Engineer: The target is a SET domain-containing protein-lysine N-methyltransferase from Blastopirellula: MGGAKSIYVTQEATILNDLFQIAETPYGKGLFATRDFTKYHLIAEVLGDVIDDEDYSSSYCIDLGGTFSLEPGEPFRYLNHSCEPNCCLVYDEEDDVEPPARIWVETIRYIEAGDQLTIDYAWPANAAIPCGCGARNCRGWIVDRAEIKLLKPSQLAASKDFTKSTAAPVLPA

The starting binder is a nanobody, numbered sequentially along its chain: QLQLVESGGGLVQAGGSMRLSCAASRNVVDYFVGWHRQAPGKQRELVAKIRDSGTYYADSVKGRFTISRDNTKNTVYLQMNSLKVEDTAVYYCAARRLLSPESYWGQGTQVTVSS

Predicted complex (target, then binder):
Amino acid sequence: MGGAKSIYVTQEATILNDLFQIAETPYGKGLFATRDFTKYHLIAEVLGDVIDDEDYSSSYCIDLGGTFSLEPGEPFRYLNHSCEPNCCLVYDEEDDVEPPARIWVETIRYIEAGDQLTIDYAWPANAAIPCGCGARNCRGWIVDRAEIKLLKPSQLAASKDFTKSTAAPVLPA
Amino acid sequence: QLQLVESGGGLVQAGGSMRLSCAASRNVVDYFVGWHRQAPGKQRELVAKIRDSGTYYADSVKGRFTISRDNTKNTVYLQMNSLKVEDTAVYYCAARRLLSPESYWGQGTQVTVSS
């Protein structure tokens, strides 16, 4: 029966759906708070598909240690990037715990109901794409702040054609 | 870009010990840093991995290899004890942030274990 986990998963999913709303933006789907959260609040565990393949890669995969990666499911699959984020991802694993790790979303500042939840993706320069997060101090790119000076002239020239975009990161198909 | 430079490889007799170093061009506290190896004609395999205090070892090296790091030097080490001929490979350092589509890779260092 496909509902073997339904009681536990259903209750958890209902609680998460009450806390968040997935909504369209001009730039794709985003995750929005339905209530206020205080700073440093541990919101919920990121659940999804755990993949045992060291070479696995996607725009959203999360390294869980060892050979494991997490492909996030709903709702946190829709956590978008911001250069001025209000959340971060944290481990809750200790020294003597074998992979895979568990990953949680934690607030790093106050969040009002209606705010979009965001994290800093901090991608390496060679994987950077144009950023339309709209933050006052936007880096212009989804890129690790320490690597912004490493962007190649060819990347910078291409981005001038996209600087009119105010889009949040667009997920690859 | 984060640069990773491996050192410490060379020739060692079976039963011997060797320590590899992976020097990073900047702080890697927020990265998983791993050692991989590739023997001739074989696929590359993960040997050991570290982030914070959490460690992982492939079964083939458990009890013989130890991964550690010194954040003051931005360096990750692989201590290899009780070396076997089958440990002969090019050893690569790799680093990846928690959420990243790509890893940074070093150029590798050769370890040759003679019988």
């Amino acid at each position: 029966m496909g509902g073997a986990k339904s009681i536990y998963v259903t209750q958890e999913a209902t609680i998460l759906n009450d806390l968040f709303q997935i909504a369209e933006t001009p730039y794709g789907k985003g995750l929005f708070a339905t209530r206020d959260f205080t700073k440093y609040h541990l919101i919920a565990e990121v659940l999804g598909d755990v993949i045992d393949d060291e070479d696995y890669s996607s725009s959203y995969c999360i390294d869980l240690g060892g050979t494991f990666s997490l492909e996030p499911g709903e709702p946190f699959r829709y956590l978008n990037h911001s250069c001025e984020p209000n959340c971060c991802l944290v481990y809750d694993e200790e020294d003597d715990v074998e992979p895979p790790a568990r990953i949680w979303v934690e607030t790093i500042r106050y969040i009002e109901a209606g705010d979009q939840l965001t994290i800093d993706y901090a991608w390496p320069a060679n994987a950077a794409i144009p950023c339309g997060c709209g933050a006052r101090n936007c880096r212009g790119w989804i890129v690790d702040r320490a690597e912004i000076k490493l962007l190649k002239p060819s990347q910078l020239a291409a981005s001038k054609d996209f600087t009119k975009s105010t889009a949040a990161p667009v997920l690859p198909a | 870009q984060l640069q990773l430079v491996e050192s410490g490889g060379g020739l060692v007799q079976a039963g011997g010990s060797m320590r590899l170093s992976c020097a990073a061009s900047r702080n890697v506290v927020d990265y998983f840093v791993g050692w991989h190896r590739q023997a001739p004609g074989k696929q590359r395999e993960l040997v050991a991995k570290i982030r914070d205090s959490g460690t992982y070892y492939a079964d083939s090296v458990k009890g013989r290899f130890t991964i550690s790091r010194d954040n003051t030097k931005n360096t990750v080490y692989l201590q290899m004890n009780s070396l076997k001929v089958e440990d002969t490979a090019v050893y690569y350092c790799a680093a990846r942030r928690l959420l990243s589509p790509e890893s940074y890779w070093g150029q590798g260092t050769q370890v040759t274990v003679s019988s």

Analyst: Nothing here is measured; all structures and effects on binding are predictions.

Engineer: Is the binder's Arg51 to His a gain or a loss for binding?

Analyst: A predicted loss. Arg51, in CDR2, rests against the target's Tyr91. Histidine may be too short to keep that contact, though the variant cannot be placed reliably. The starting sequence remains the working design.

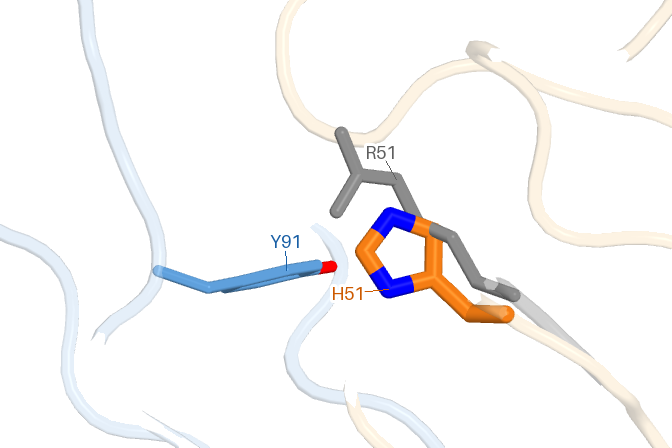
Arg51 to His, overlaid on the earlier pose near target Tyr91, with the old side chain gray, the new one orange and target residues blue. The close-ups each come from a single predicted structure, whose polar contacts are dashed; the discussion ignores those that don't recur across predictions.

Engineer: Does Pro101 to Val in CDR3 improve or worsen binding?

Analyst: It is predicted to worsen it, so proline stays. Pro101 lies against the target's Trp123, and its backbone hydrogen-bonds to target Ser57. Valine's contacts are uncertain, but proline's rigid ring plausibly shapes the loop for this surface.

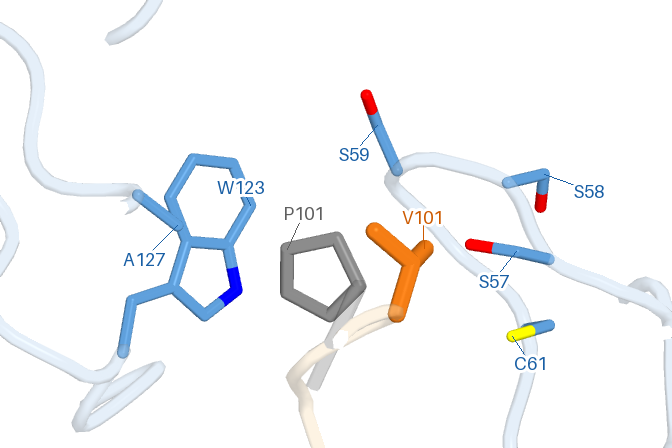
Pro101 to Val, overlaid on the earlier pose near target Ser57, Trp123 and Ala127.

Engineer: What happens with Arg96 to Trp in CDR3?

Analyst: Modelled binding weakens, and arginine stays. Arg96 only grazes a patch including the target's Tyr56, Ser57 and Asp63. No dependable pose emerges for tryptophan; its bulk, or the loss of positive charge near Asp63, could be responsible.

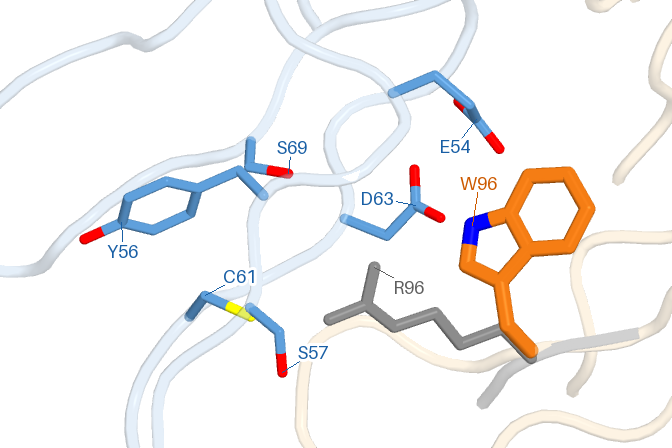
Arg96 to Trp, overlaid on the earlier pose near target Tyr56, Ser57 and Asp63.

Engineer: Does Ser100 to Trp, also in CDR3, give the target a stronger partner?

Analyst: No, a weaker one by prediction, so serine stays. It just brushes the target's Cys61, Trp123 and Pro124. The variant's geometry is unclear, but there may be little room for a large ring.

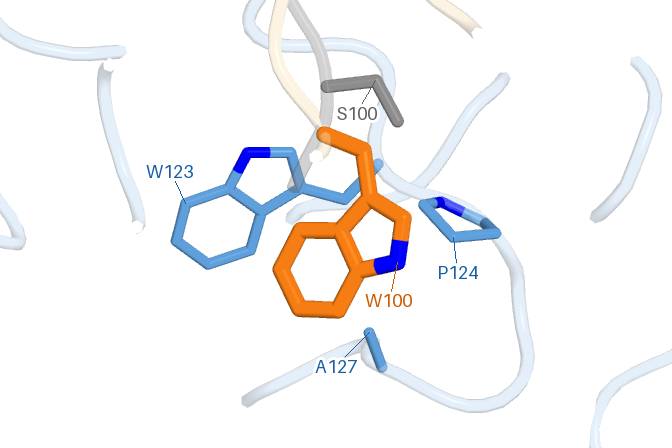
Ser100 to Trp, with target Trp123, Pro124 and Ala127.

Engineer: Would you call Gly54 to Arg in CDR2 a gain or a loss?

Analyst: A computed gain, and it becomes the working design. Glycine scarcely reaches the target's Asp95, whereas arginine hydrogen-bonds to the backbone of target Asp92. A long, positive side chain probably suits this acidic loop. Elsewhere, binder Arg26 gains contact with target Ala146, while binder Leu46 and Tyr56 lose contact with target Gly66 and Pro99, respectively.

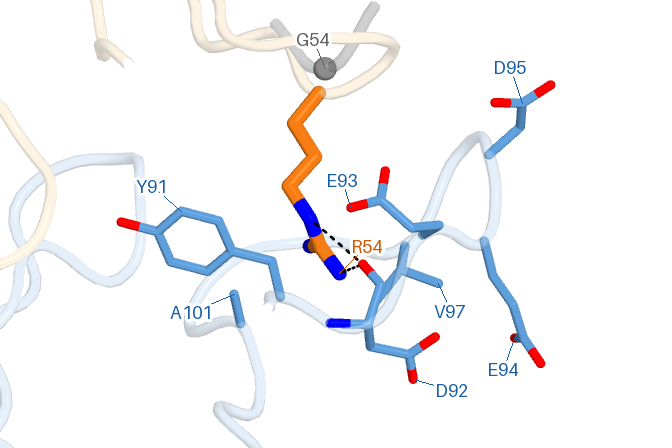
Gly54 to Arg, with target Tyr91, Asp92, Glu93, Glu94 and Asp95.

Engineer: Does Phe32 to Tyr in CDR1 improve or worsen binding?

Analyst: It worsens predicted binding and is dropped. Phe32 sits against the target's Asp63, Leu64, Gly65 and Tyr91. The added hydroxyl may crowd that site, though there is no trustworthy pose to confirm it.

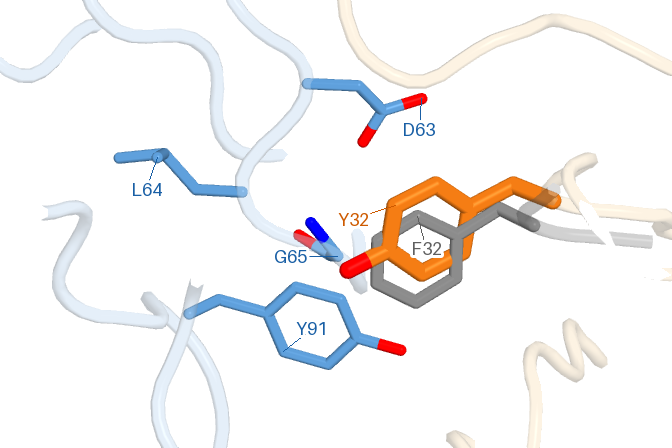
Phe32 to Tyr, with target Asp63, Leu64, Gly65 and Tyr91.

Engineer: What happens if we go with Phe32 to His instead?

Analyst: Binding is expected to weaken, so phenylalanine stays. Histidine's placement is unresolved. In this working design, a smaller, polar ring may not make up for the packing that phenylalanine supplies.

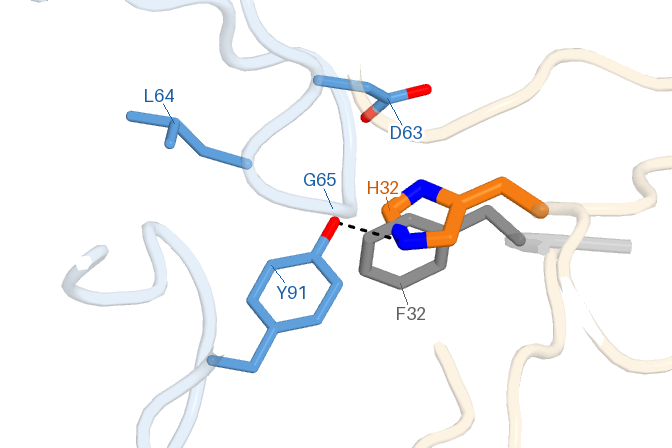
Phe32 to His, with target Asp63, Leu64, Gly65 and Tyr91.

Engineer: Do the binder mutations Arg26 to Ala and Arg97 to Gly together make a stronger partner?

Analyst: No, a far weaker one in the prediction, so both arginines stay. Arg26 in CDR1 forms salt bridges with the target's Asp144 and Glu147 and touches its Ala146. Arg97 in CDR3 also pairs with Asp144 and meets target Ala122. Neither replacement can be located with confidence. Losing those charge pairs is a likely cause, but the mutations' shares cannot be separated.

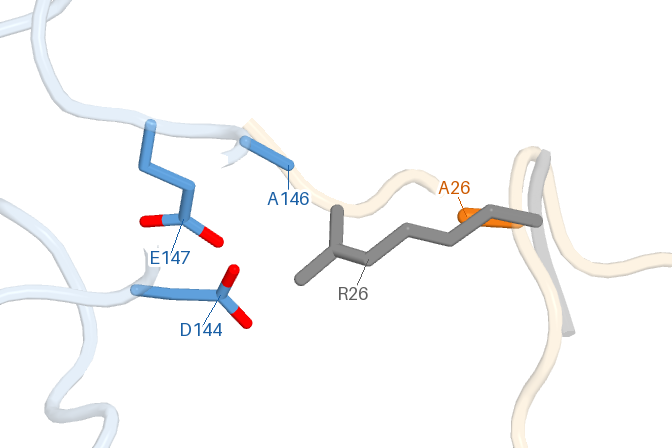
Arg26 to Ala, overlaid on the earlier pose near target Asp144, Ala146 and Glu147.

Engineer: Is the binder's Arg26 to Lys, alone, a gain or a loss?

Analyst: A large predicted loss, so it is discarded. Lysine's contacts are uncertain, but it keeps the charge, which suggests that shape matters too. Arginine's broad guanidinium group may span the target's Asp144 and Glu147 better than a single amine can.

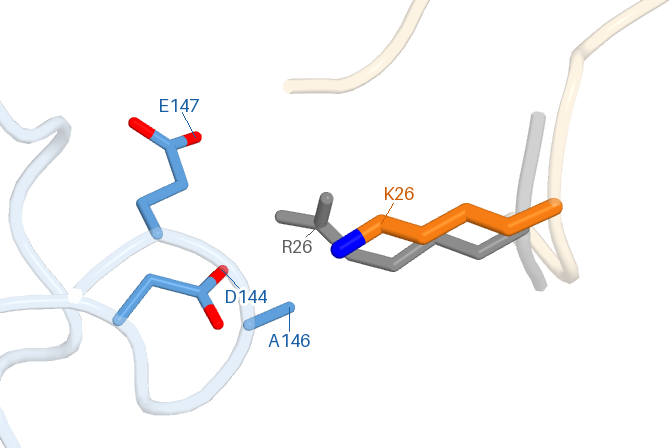
Arg26 to Lys, with target Asp144, Ala146 and Glu147.

Engineer: Do Tyr56 to Trp in CDR2 and Glu102 to Thr in CDR3 improve or worsen binding?

Analyst: Together they improve modelled binding, and both enter the working design. Trp56 keeps tyrosine's contacts with the target's Gly66 and Thr67 and also reaches its Pro99. Thr102, like the glutamate, only skims target Pro124 and Asn126, and now Ala127 too. Binder Arg54 gains a hydrogen bond to the backbone of target Glu94. The larger ring may help, as may shedding negative charge near an acidic target, but neither mutation can be credited alone.

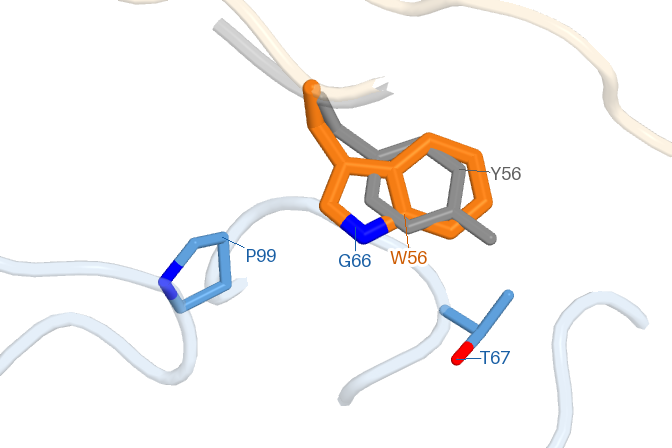
Tyr56 to Trp, with target Gly66, Thr67 and Pro99.

Engineer: What happens with Asp52 to Gly in CDR2?

Analyst: Predicted binding improves, and the mutation is carried forward. Aspartate has no stable target contact, and glycine only grazes the target's Glu93. Binder Arg54 even loses its bond to target Glu94, so the contacts don't explain the gain. Glycine may relieve charge repulsion or let the loop bend more comfortably.

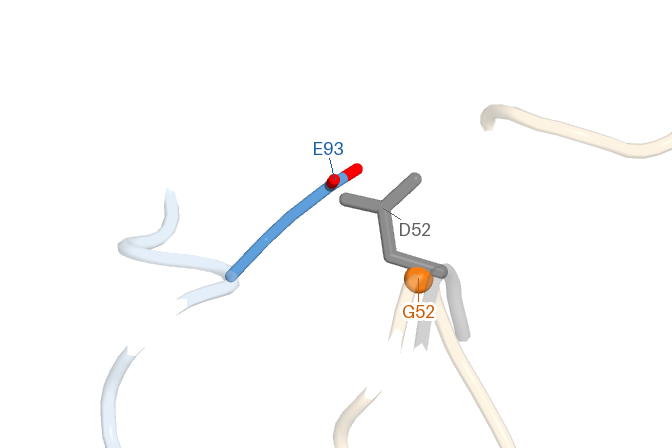
Asp52 to Gly, with target Glu93.

Engineer: Does the binder's Phe32 to His, made on this working design, give a stronger partner?

Analyst: Yes, a stronger one as modelled, and it is kept. Phenylalanine contacts the target's Asp63, Gly65 and Tyr91. Histidine gives up Gly65, retains the other two and hydrogen-bonds to the Asp63 backbone. Binder Ser53 also gains a hydrogen bond to target Asp95, and binder Arg54 to the backbones of target Asp92 and Glu98. The same mutation loses before the changes at binder positions 52, 56 and 102, so these may seat the loops in a way that lets histidine use its polarity.

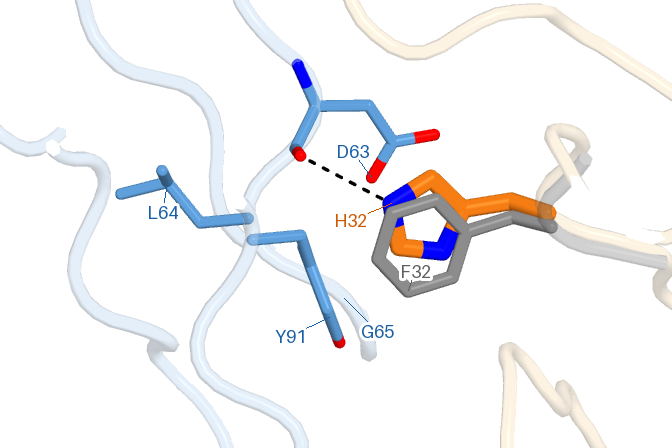
Phe32 to His, with target Asp63, Leu64, Gly65 and Tyr91.

Engineer: Is Val29 to Ser in CDR1 a gain or a loss?

Analyst: Seemingly neither; the prediction is a wash, and valine stays. Neither residue makes lasting contact with the target, which probably explains the tolerance.

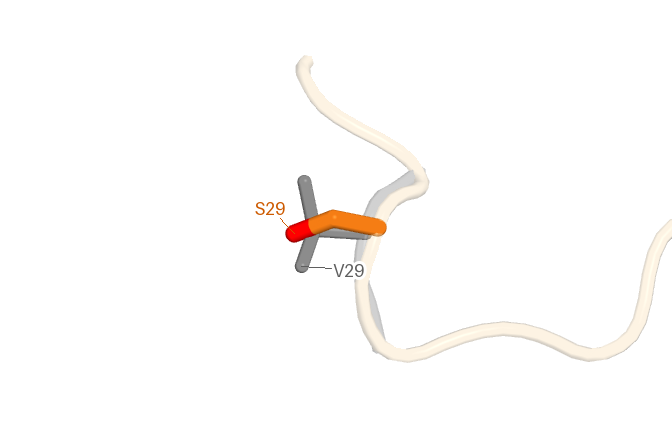
Val29 to Ser, with no target residue close enough to draw.

Engineer: Does the binder's Pro101 to Phe improve or worsen binding?

Analyst: It greatly worsens computed binding, so proline stays. Pro101 now nestles against the target's Trp123 and Ala127, while phenylalanine has no reliable placement. Since valine also loses, the site probably depends on proline's compact shape and backbone constraint more than on hydrophobicity.

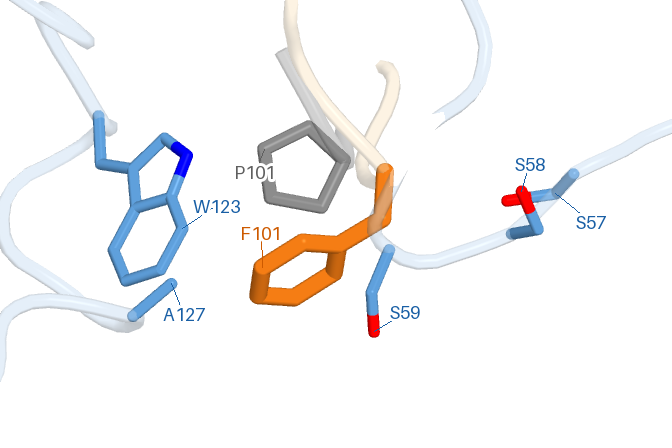
Pro101 to Phe, with target Ser57, Trp123 and Ala127.

Engineer: What happens with the binder's Trp56 to Ser?

Analyst: Predicted binding gets far weaker, and tryptophan stays. The new pose is uncertain, but serine is presumably too small to cover the target's Gly66, Thr67 and Pro99 as the ring does.

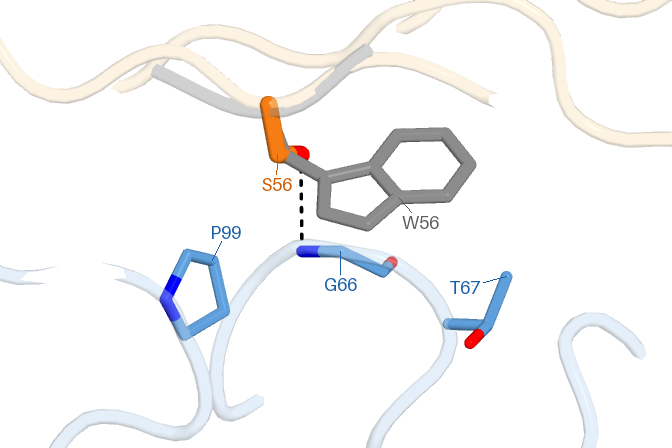
Trp56 to Ser, with target Gly66, Thr67 and Pro99.

Engineer: Which design comes out best overall?

Analyst: The one carrying Phe32 to His, Asp52 to Gly, Gly54 to Arg, Tyr56 to Trp and Glu102 to Thr. It is predicted to be far better than the start, with a confidently modelled interface: QLQLVESGGGLVQAGGSMRLSCAASRNVVDYHVGWHRQAPGKQRELVAKIRGSRTWYADSVKGRFTISRDNTKNTVYLQMNSLKVEDTAVYYCAARRLLSPTSYWGQGTQVTVSS

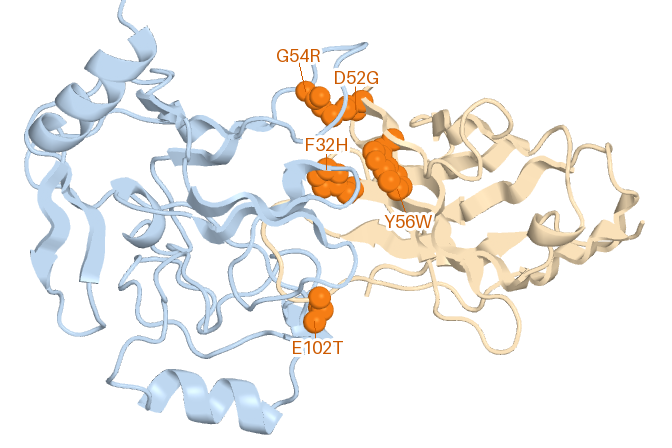
The final complex, with the target pale blue, the binder pale orange and side chains that differ from the start as orange spheres.

Engineer: What does this target want from a binder?

Analyst: The predictions favor positive side chains facing its acidic patches. Binder Arg26 pairs with target Asp144 and Glu147, and binder Arg97 with Asp144. In the final model, binder Arg54 forms a salt bridge with target Asp92 and hydrogen-bonds along that loop's backbone.

They also favor a broad aromatic ring at binder position 56, proline at 101, and glycine over aspartate at 52. Histidine at 32 is favored only once the other retained mutations are present. Binder Leu98 and Leu99 cover a hydrophobic surface including target Ile62, Leu89 and Tyr121, and binder Lys49 pairs with target Asp63, though no variant probes those three positions.

The predictions argue against lysine at binder position 26, removing Arg26 and Arg97 together, serine at 56, and valine or phenylalanine at 101. In the designs where they appear, tyrosine at 32, histidine at 51 and tryptophan at 96 or 100 are also disfavored.